# Side-chain swaps in a nanobody against a polymer-forming cytoskeletal protein

The target is a polymer-forming cytoskeletal protein from Polynucleobacter, possibly just one domain of it.

Target sequence: MFEFSKKGPMADTQLTYQTTVGTGSSVTGNFTHRGNMLLSGHLVGDIHQDDAAPDAANGFTAVIGKTGFLEGDIHSAHAIIIGRINGSVLAKGRVEVYPGAVVCGDITYTQINVHPDAKVNGNLKCLLPDTLNIAATTTEVDDLASNVVLMTKAEGA

Starting nanobody: QVQLVESGGGLVQTGDSLRLSCAASGRTSSIYAMGWFRQAPGKERELVAAINWSSGSTYYADFAKGRFTISRDNAKNMLYLRMSSLKPEDTAVYYCAANTHYSGYIIDEIFFYWGQGTQVTVSS

Here is the predicted structure of the unmutated complex.
Amino acid sequence: MFEFSKKGPMADTQLTYQTTVGTGSSVTGNFTHRGNMLLSGHLVGDIHQDDAAPDAANGFTAVIGKTGFLEGDIHSAHAIIIGRINGSVLAKGRVEVYPGAVVCGDITYTQINVHPDAKVNGNLKCLLPDTLNIAATTTEVDDLASNVVLMTKAEGA
Amino acid sequence: QVQLVESGGGLVQTGDSLRLSCAASGRTSSIYAMGWFRQAPGKERELVAAINWSSGSTYYADFAKGRFTISRDNAKNMLYLRMSSLKPEDTAVYYCAANTHYSGYIIDEIFFYWGQGTQVTVSS
Repeated sequence: MFEFSKKGPMADTQLTYQTTVGTGSSVTGNFTHRGNMLLSGHLVGDIHQDDAAPDAANGFTAVIGKTGFLEGDIHSAHAIIIGRINGSVLAKGRVEVYPGAVVCGDITYTQINVHPDAKVNGNLKCLLPDTLNIAATTTEVDDLASNVVLMTKAEGA
Repeated sequence: QVQLVESGGGLVQTGDSLRLSCAASGRTSSIYAMGWFRQAPGKERELVAAINWSSGSTYYADFAKGRFTISRDNAKNMLYLRMSSLKPEDTAVYYCAANTHYSGYIIDEIFFYWGQGTQVTVSS
């Protein structure tokens, strides 16, 4: 039964890390991780998850630890922000922003938890369900609609 | 602030039982969850068990299921870990930890309050 979450990742949410950048370490360059990642040092560059990995179906988590500082964007499926990020979080899944965290950039998510003492300076952009993609599909089916103005112009409307 | 003090560690033999205790003090009304973590020499710290402070709901790591029991006494602000059927691989420093905010995860990075740790050594 519910213990920390009725059905969420929390019940089985012990994360193990395949990659750790420790406190005091500094890295420049884009980084692609398989499995979960913990950044407790300083990274200048973007974080990507390896979407081709056989175990990527549920997505991987990038964790910015308490001493971590990312200057760049996160493209991992899930993100946990405890430290600092100067950049955007472009997750397709869950984002948690913890007390004391600082995010300067936008957060894209399907599920989010921003704690009261967290600081986020940017837009929160919830990914919409596929049913709203029906509007985009209708536009695409009508080939006219995604380009209502353009299709009208192109067709001499 | 929350302060945590563990006790009850020691040297035991394979198959023995041991009970760890953790006394919480300070702003204990703010506690959301508590847990036990352990760190063996040369290994990363790992979750053993956690408990939601108000509901009493529990979580156990796979290695702890069936052998370890986490419990709490809210009135006394005490957290306990009863360990039975101990094995040499259970040898580690055991830490009591607490967080004071909702979390969807049970990882050591989101527990901000920690005890000093208590050594458990299980001999053959």

The site combines the target's N-terminal stretch, including Thr13, Gln14 and Leu15, with a surface bearing Ile80, Glu96 and Tyr98. The nanobody meets it mainly through its CDR3 loop. Numbering runs sequentially along each chain, without an antibody scheme.

All structures and outcomes here are inferred from a prediction model, not measured. Each round makes its swaps in the current lead, the best nanobody so far, and is judged against it.

## Round 1

Problem: Would you expect serine 103 to phenylalanine and tyrosine 105 to histidine to help engagement?

Solution: No, they should hinder it, and no reliable pose emerges. In CDR3, Ser103 hydrogen-bonds to target Tyr98, while Tyr105 rests against target Thr13, Leu15, Ile80 and Glu96. Phenylalanine lacks the hydroxyl and histidine offers less surface, so either could be responsible.

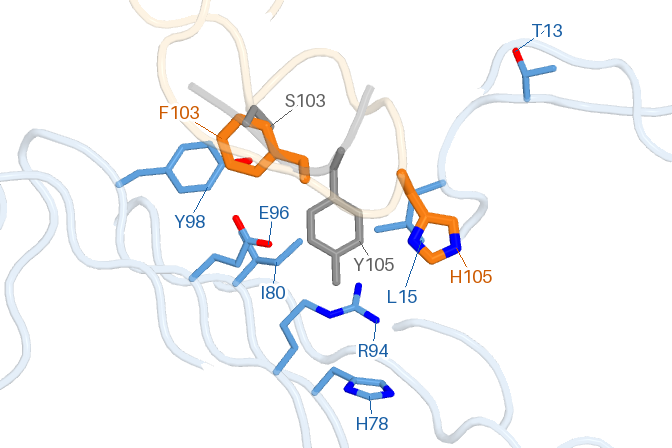
Histidine 105 and phenylalanine 103 near target Ile80, Glu96 and Tyr98, with old side chains gray, new ones orange and target residues blue. Dashes in these pictures mark polar contacts in a single prediction; the text counts only contacts that most of the models share.

## Round 2

Problem: Do alanine 33 to threonine and tyrosine 102 to lysine make a weaker binder?

Solution: Not weaker; stronger, the model predicts, and this becomes the current lead. Thr33 in CDR1 grazes target Met10, where alanine had no lasting contact. Lys102 only brushes target Asn113, whereas tyrosine packed there and made a backbone hydrogen bond to target His115. These contacts do not explain the gain.

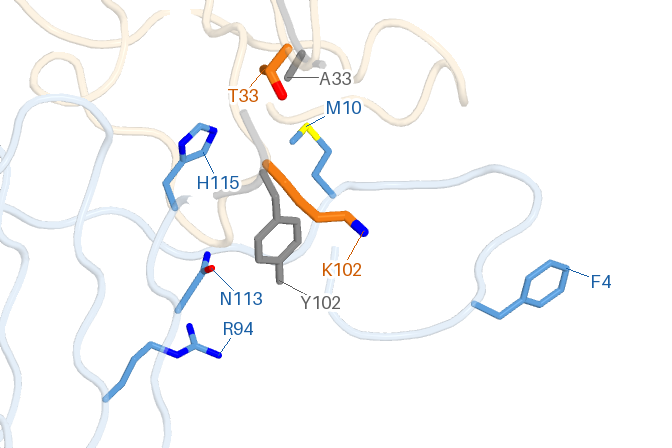
Lysine 102 and threonine 33 with target Met10, Asn113 and His115.

## Round 3

Problem: What is the expected affinity change for tyrosine 105 to arginine with isoleucine 106 to aspartate?

Solution: A large predicted decrease, with no dependable pose. Ile106 lies against target Met10 and pairs backbones with target Thr13. Aspartate may be poorly suited to that greasy contact, but the simultaneous loss of the Tyr105 ring prevents assigning blame.

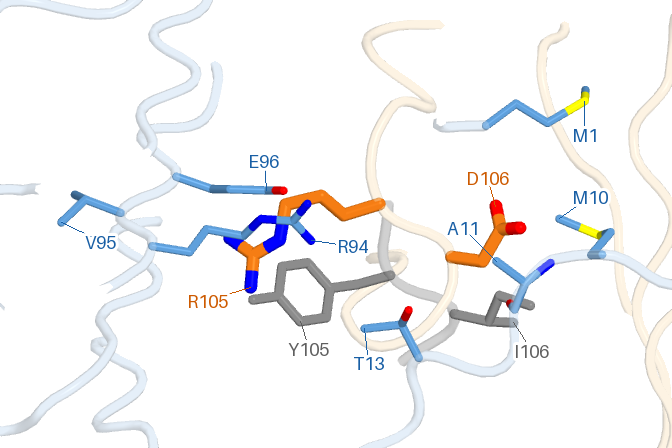
Arginine 105 and aspartate 106, overlaid on the earlier pose, near target Met10, Thr13 and Glu96.

## Round 4

Problem: Would tyrosine 32 to glycine and glycine 56 to asparagine help the nanobody engage?

Solution: No, engagement should suffer, and the placement becomes uncertain. Neither Tyr32 in CDR1 nor Gly56 in CDR2 steadily touches the target in the current lead. Moving glycines may alter loop shape, but contacts offer no explanation.

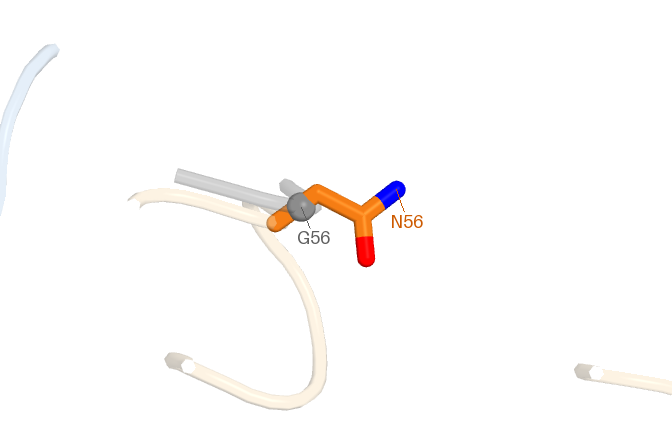
Glycine 56 to asparagine, with no target residue close enough to draw.

## Round 5

Problem: Is binding weaker with alanine 50 to phenylalanine, isoleucine 106 to valine and glutamate 109 to arginine?

Solution: Yes, much weaker by prediction, with no trustworthy pose. Glu109 hydrogen-bonds to target Tyr17 and packs against target Leu38, and arginine reverses its charge. Valine also shortens the side chain facing target Met10, while phenylalanine adds bulk at a CDR2 position without steady contact. Any could contribute.

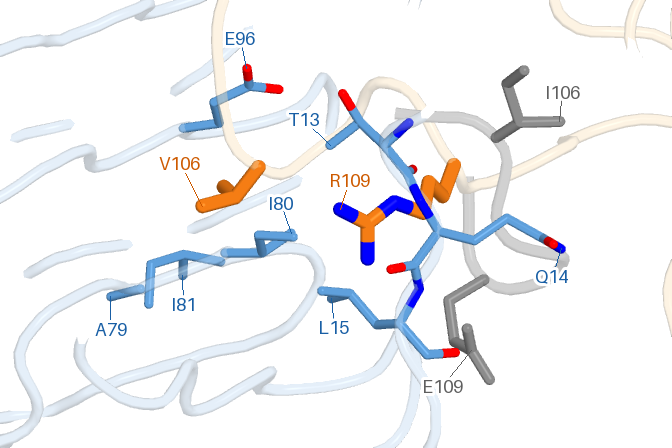
Arginine 109 and valine 106, overlaid on the earlier pose, near target Thr13, Leu15 and Ile80.

## Round 6

Problem: How should affinity respond to histidine 101 to threonine, isoleucine 107 to phenylalanine and phenylalanine 112 to tyrosine?

Solution: It is predicted to fall sharply, and the model cannot settle on a pose. Three CDR3 contacts change at once: His101 against target Pro99 and His115, Ile107 against target Gln14 and Leu15, and Phe112 against target Ile82 and Pro99. Shape may matter here, even when a replacement stays hydrophobic.

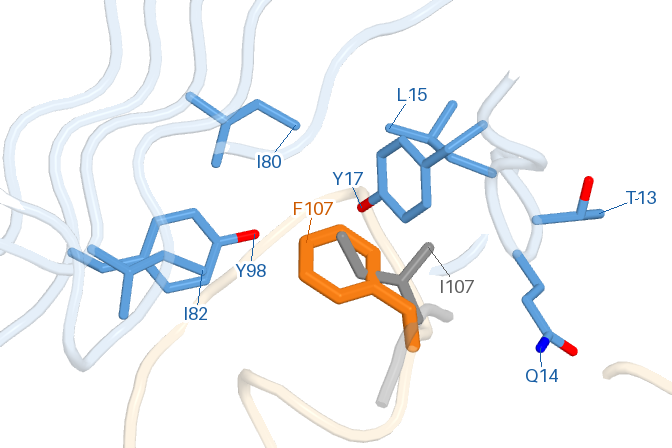
Isoleucine 107 to phenylalanine beside target Gln14, Leu15 and Tyr17.

## Round 7

Problem: Would you expect glycine 104 to aspartate, tyrosine 105 to arginine and isoleucine 106 to leucine to aid engagement?

Solution: Yes, they should help greatly, and this becomes the current lead. The pose shifts. Arg105 keeps tyrosine's packing on target Ile80, forms a salt bridge with target Glu96 and hydrogen-bonds to the backbone of target Asp12, although the like-charged target Arg94 is close. Leu106 retains the backbone pairing with target Thr13, packs against it and adds a backbone hydrogen bond to target Gln14. Asp104, like the glycine, makes only glancing contact.

Arginine's long stem and charged tip plausibly suit a greasy patch beside an acid. Yet it also appeared in round 3, so its neighbours evidently matter.

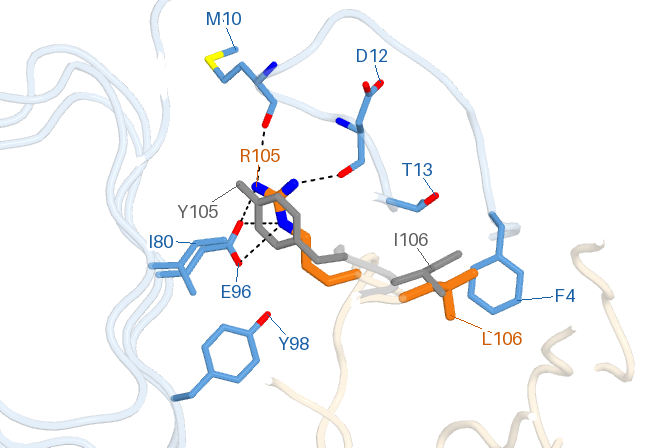
Arginine 105 and leucine 106 among target Asp12, Thr13, Ile80 and Glu96.

## Round 8

Problem: Do histidine 101 to phenylalanine and isoleucine 107 to valine weaken binding?

Solution: Yes, the predicted weakening is severe, and no convincing pose remains. Phenylalanine removes the polar nitrogens from a ring touching target Pro99, and valine trims the side chain meeting target Gln14 and Leu15. Both positions also changed in round 6, so their effects remain entangled.

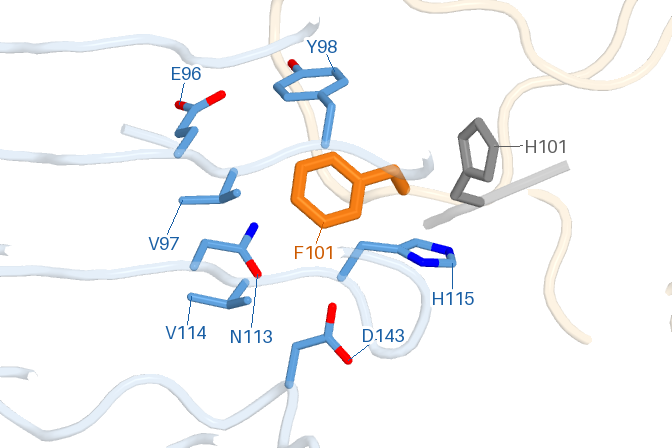
Histidine 101 to phenylalanine near target Tyr98 and His115.

## Round 9

Problem: What affinity change is expected from serine 103 to glycine and leucine 106 to isoleucine?

Solution: A steep computed drop, with the pose in doubt. Glycine cannot make Ser103's side-chain hydrogen bond to target Tyr98. Isoleucine branches closer to the backbone than leucine, which might disturb the pairing with target Thr13 in this lead.

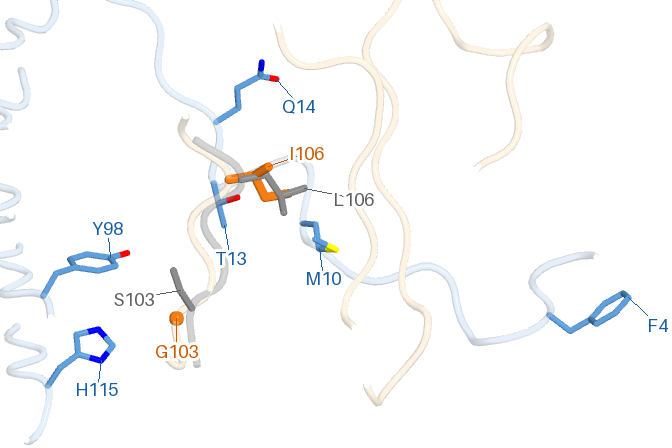
Isoleucine 106 and glycine 103 with target Thr13, Gln14 and Tyr98.

## Round 10

Problem: Would asparagine 52 to methionine, isoleucine 107 to arginine and isoleucine 110 to aspartate improve engagement?

Solution: No, they should hinder it badly, and the model finds no secure placement. Asn52 in CDR2 has no steady contact here, but Ile107 meets target Gln14 and Leu15, and Ile110 meets target Tyr98. Placing charges against those surfaces probably costs favorable contact with water without enough in return.

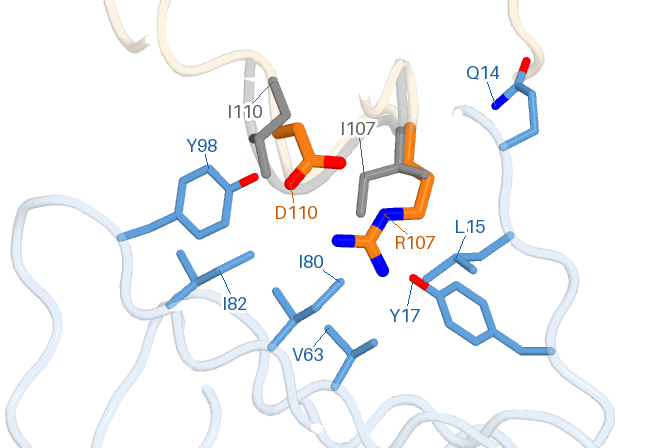
Arginine 107 and aspartate 110, overlaid on the earlier pose, near target Leu15, Ile82 and Tyr98.

## Round 11

Problem: Do aspartate 108 to proline, isoleucine 110 to leucine and phenylalanine 112 to aspartate make a weaker binder?

Solution: Not weaker, just about equivalent in the prediction, so the current lead stays. In a shifted pose, Leu110 reaches target Ile82 as well as Tyr98. Asp112 trades phenylalanine's packing on target Ile82 and Pro99 for a salt bridge with target Lys66. Position 108 has no steady contact either way. Gains and losses may cancel.

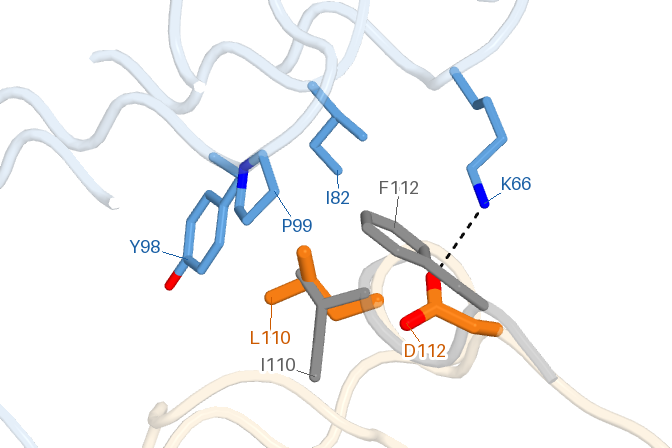
Leucine 110 and aspartate 112 with target Lys66, Ile82, Tyr98 and Pro99.

## Round 12

Problem: What should serine 57 to alanine and isoleucine 110 to phenylalanine do to affinity?

Solution: Lower it greatly, the model predicts, leaving no reliable pose. Ser57 in CDR2 lacks a lasting contact in this lead. Suspicion therefore leans toward position 110, where a rigid ring may fit poorly against target Tyr98, though the swap is not tested alone.

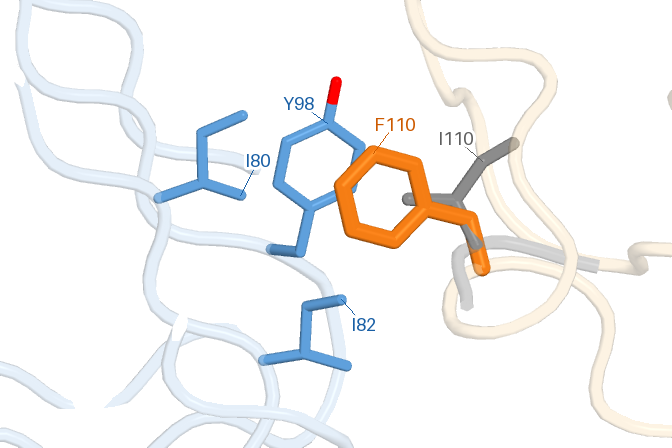
Isoleucine 110 to phenylalanine beside target Ile80, Ile82 and Tyr98.

## Round 13

Problem: Would you expect lysine 102 to glutamine and arginine 105 to lysine to help?

Solution: No, they should strongly hinder engagement. Position 102 only skims the target before and after. In the shifted pose, Lys105 still reaches target Ile80 and the Asp12 backbone, but loses the salt bridge to target Glu96 while staying near target Arg94. The binder's Asp104 also comes close to that glutamate. Despite some new packing elsewhere, two like-charge pairings with no bridge plausibly explain the loss.

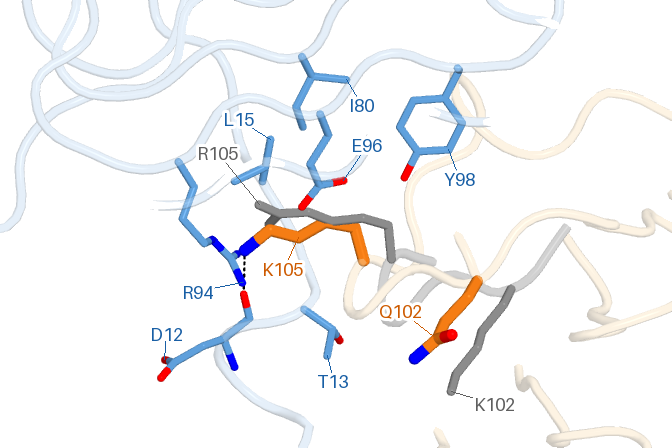
Lysine 105 and glutamine 102 with target Asp12, Ile80, Arg94 and Glu96.

## Round 14

Problem: Is binding weakened by arginine 105 to asparagine, isoleucine 107 to histidine and glutamate 109 to valine?

Solution: Yes, it is predicted to be far weaker, with no credible pose. Asparagine cannot form the salt bridge to target Glu96, histidine brings polarity to target Leu15, and valine cannot hydrogen-bond to target Tyr17. Their separate costs are unknown.

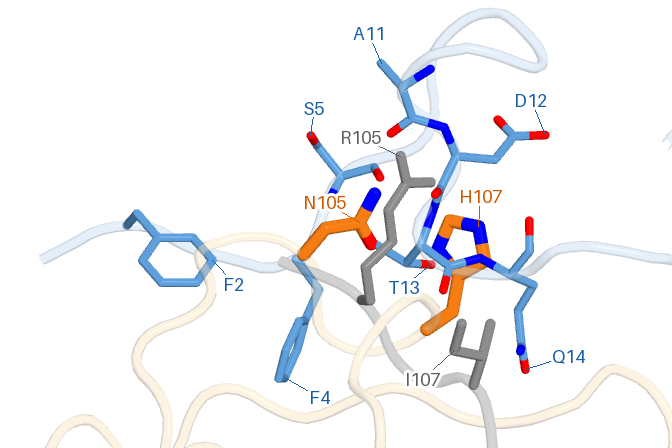
Asparagine 105 and histidine 107, overlaid on the earlier pose, near target Asp12, Thr13 and Gln14.

## Round 15

Problem: What is the expected affinity change for asparagine 99 to arginine with isoleucine 110 to leucine?

Solution: A predicted increase, and this becomes the current lead. Leu110 adds target Ile82 to the Tyr98 contact, as in round 11. Position 99 has no steady target contact before or after. Broader hydrophobic packing is a reasonable explanation, but an indirect effect of Arg99 remains possible.

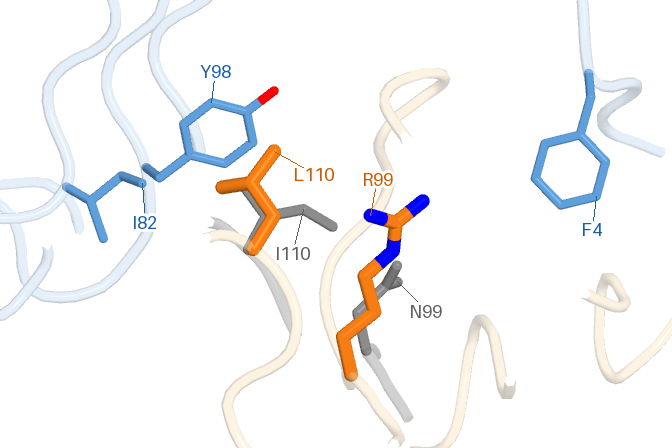
Leucine 110 and arginine 99 with target Phe4, Ile82 and Tyr98.

## Round 16

Problem: Would tyrosine 59 to phenylalanine, aspartate 104 to tyrosine and arginine 105 to tyrosine help engagement?

Solution: No, predicted engagement is about unchanged, and the current lead stays. The pose shifts, moving CDR2 position 59 from target Phe4 to Met10 and Gln14. Tyr104 pairs backbones with target Thr13 and packs on target Arg94, while Tyr105 covers target Thr13, Leu15, Ile80, Arg94 and Glu96. The binder's Thr58 gains backbone bonds to target Gly8 and Met10. Together these may offset the lost salt bridge and reduced packing by Leu106 and Ile107.

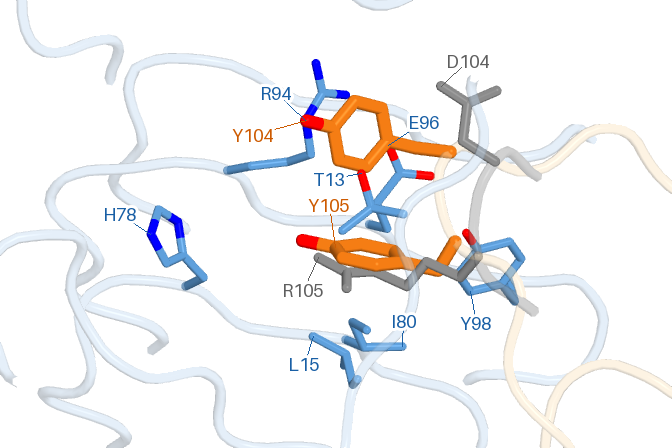
Tyrosines 104 and 105, with the old binder overlaid on the new pose, near target Thr13, Ile80, Arg94 and Glu96.

## Round 17

Problem: Do aspartate 104 to glycine and leucine 106 to isoleucine give a weaker binder?

Solution: Yes, far weaker in the model, with no dependable pose. This undoes two round 7 swaps while keeping Arg105, so arginine alone seems insufficient. Leu106 packs on target Phe4 and Thr13, whereas Asp104 merely grazes the target. Round 9 also points toward leucine, but each return to isoleucine comes with a glycine that could loosen the loop.

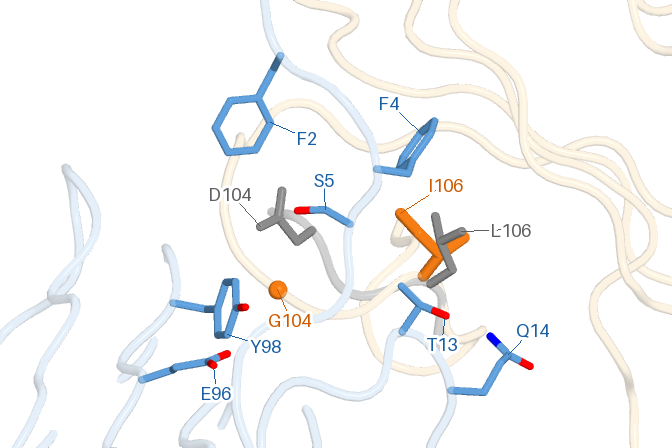
Isoleucine 106 and glycine 104, overlaid on the earlier pose, near target Phe4, Thr13 and Gln14.

## Round 18

Problem: What affinity change do you expect from arginine 105 to tyrosine and leucine 110 to isoleucine?

Solution: A computed decrease. The pose shifts, and Tyr105 packs on target Asp12, Leu15, Ile80 and Arg94 but gives up the salt bridge to target Glu96 and the bond to the Asp12 backbone. The binder's Asp104 gains a bridge to target Arg94, while its Tyr59 leaves target Phe4. Ile110 keeps both of leucine's partners, so position 105 seems the likelier cause.

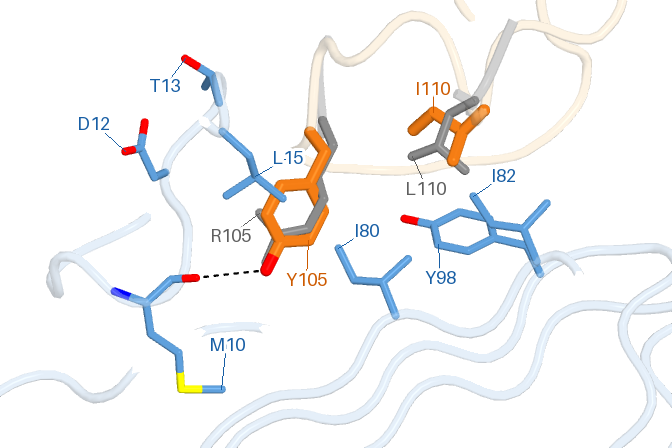
Tyrosine 105 and isoleucine 110 with target Asp12, Ile80, Ile82 and Tyr98.

## What the target wants

The best design is the round 15 lead, which has a confidently modelled interface and is predicted to bind far better than the start. It carries Thr33, Arg99, Lys102, Asp104, Arg105, Leu106 and Leu110.

Final nanobody: QVQLVESGGGLVQTGDSLRLSCAASGRTSSIYTMGWFRQAPGKERELVAAINWSSGSTYYADFAKGRFTISRDNAKNMLYLRMSSLKPEDTAVYYCAARTHKSDRLIDELFFYWGQGTQVTVSS

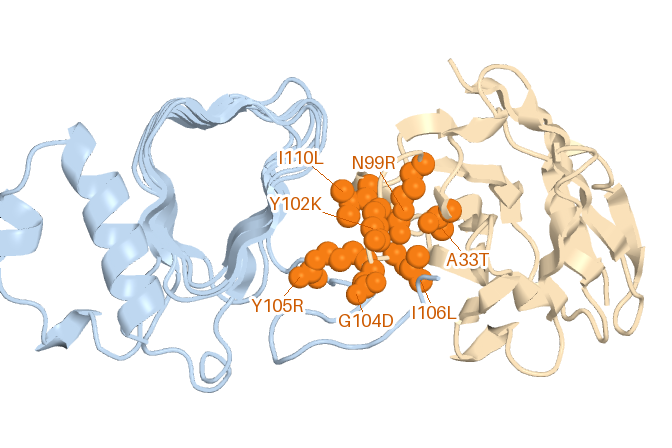
The final complex, with the target pale blue, the binder pale orange and side chains that differ from the start as orange spheres.

The predictions favor an interface carried by CDR3. At binder position 105 they favor arginine, spanning target Ile80, Glu96 and the Asp12 backbone, with Asp104 and Leu106 beside it and the latter pairing backbones with target Thr13. Tyrosine at 105 keeps pace only alongside Tyr104 and Phe59.

They also favor medium-sized aliphatic side chains at 107, against target Gln14 and Leu15, and at 110, against target Ile82 and Tyr98. Ser103 and Glu109 supply hydrogen bonds to target Tyr98 and Tyr17, and His101 rests on target Tyr98 and Pro99. Position 112 appears more flexible, with either hydrophobic packing or an acid facing target Lys66. Outside CDR3, Tyr32, Thr33, Asn52 and Tyr59 cradle target Phe2 and Phe4.

Since the swaps come in groups, the warnings are provisional. The predictions disfavor charges or aromatic rings at 107 and 110, lysine or shorter polar residues at 105, acidic or beta-branched replacements at 106, and losing the hydrogen-bonding side chains at 103 and 109.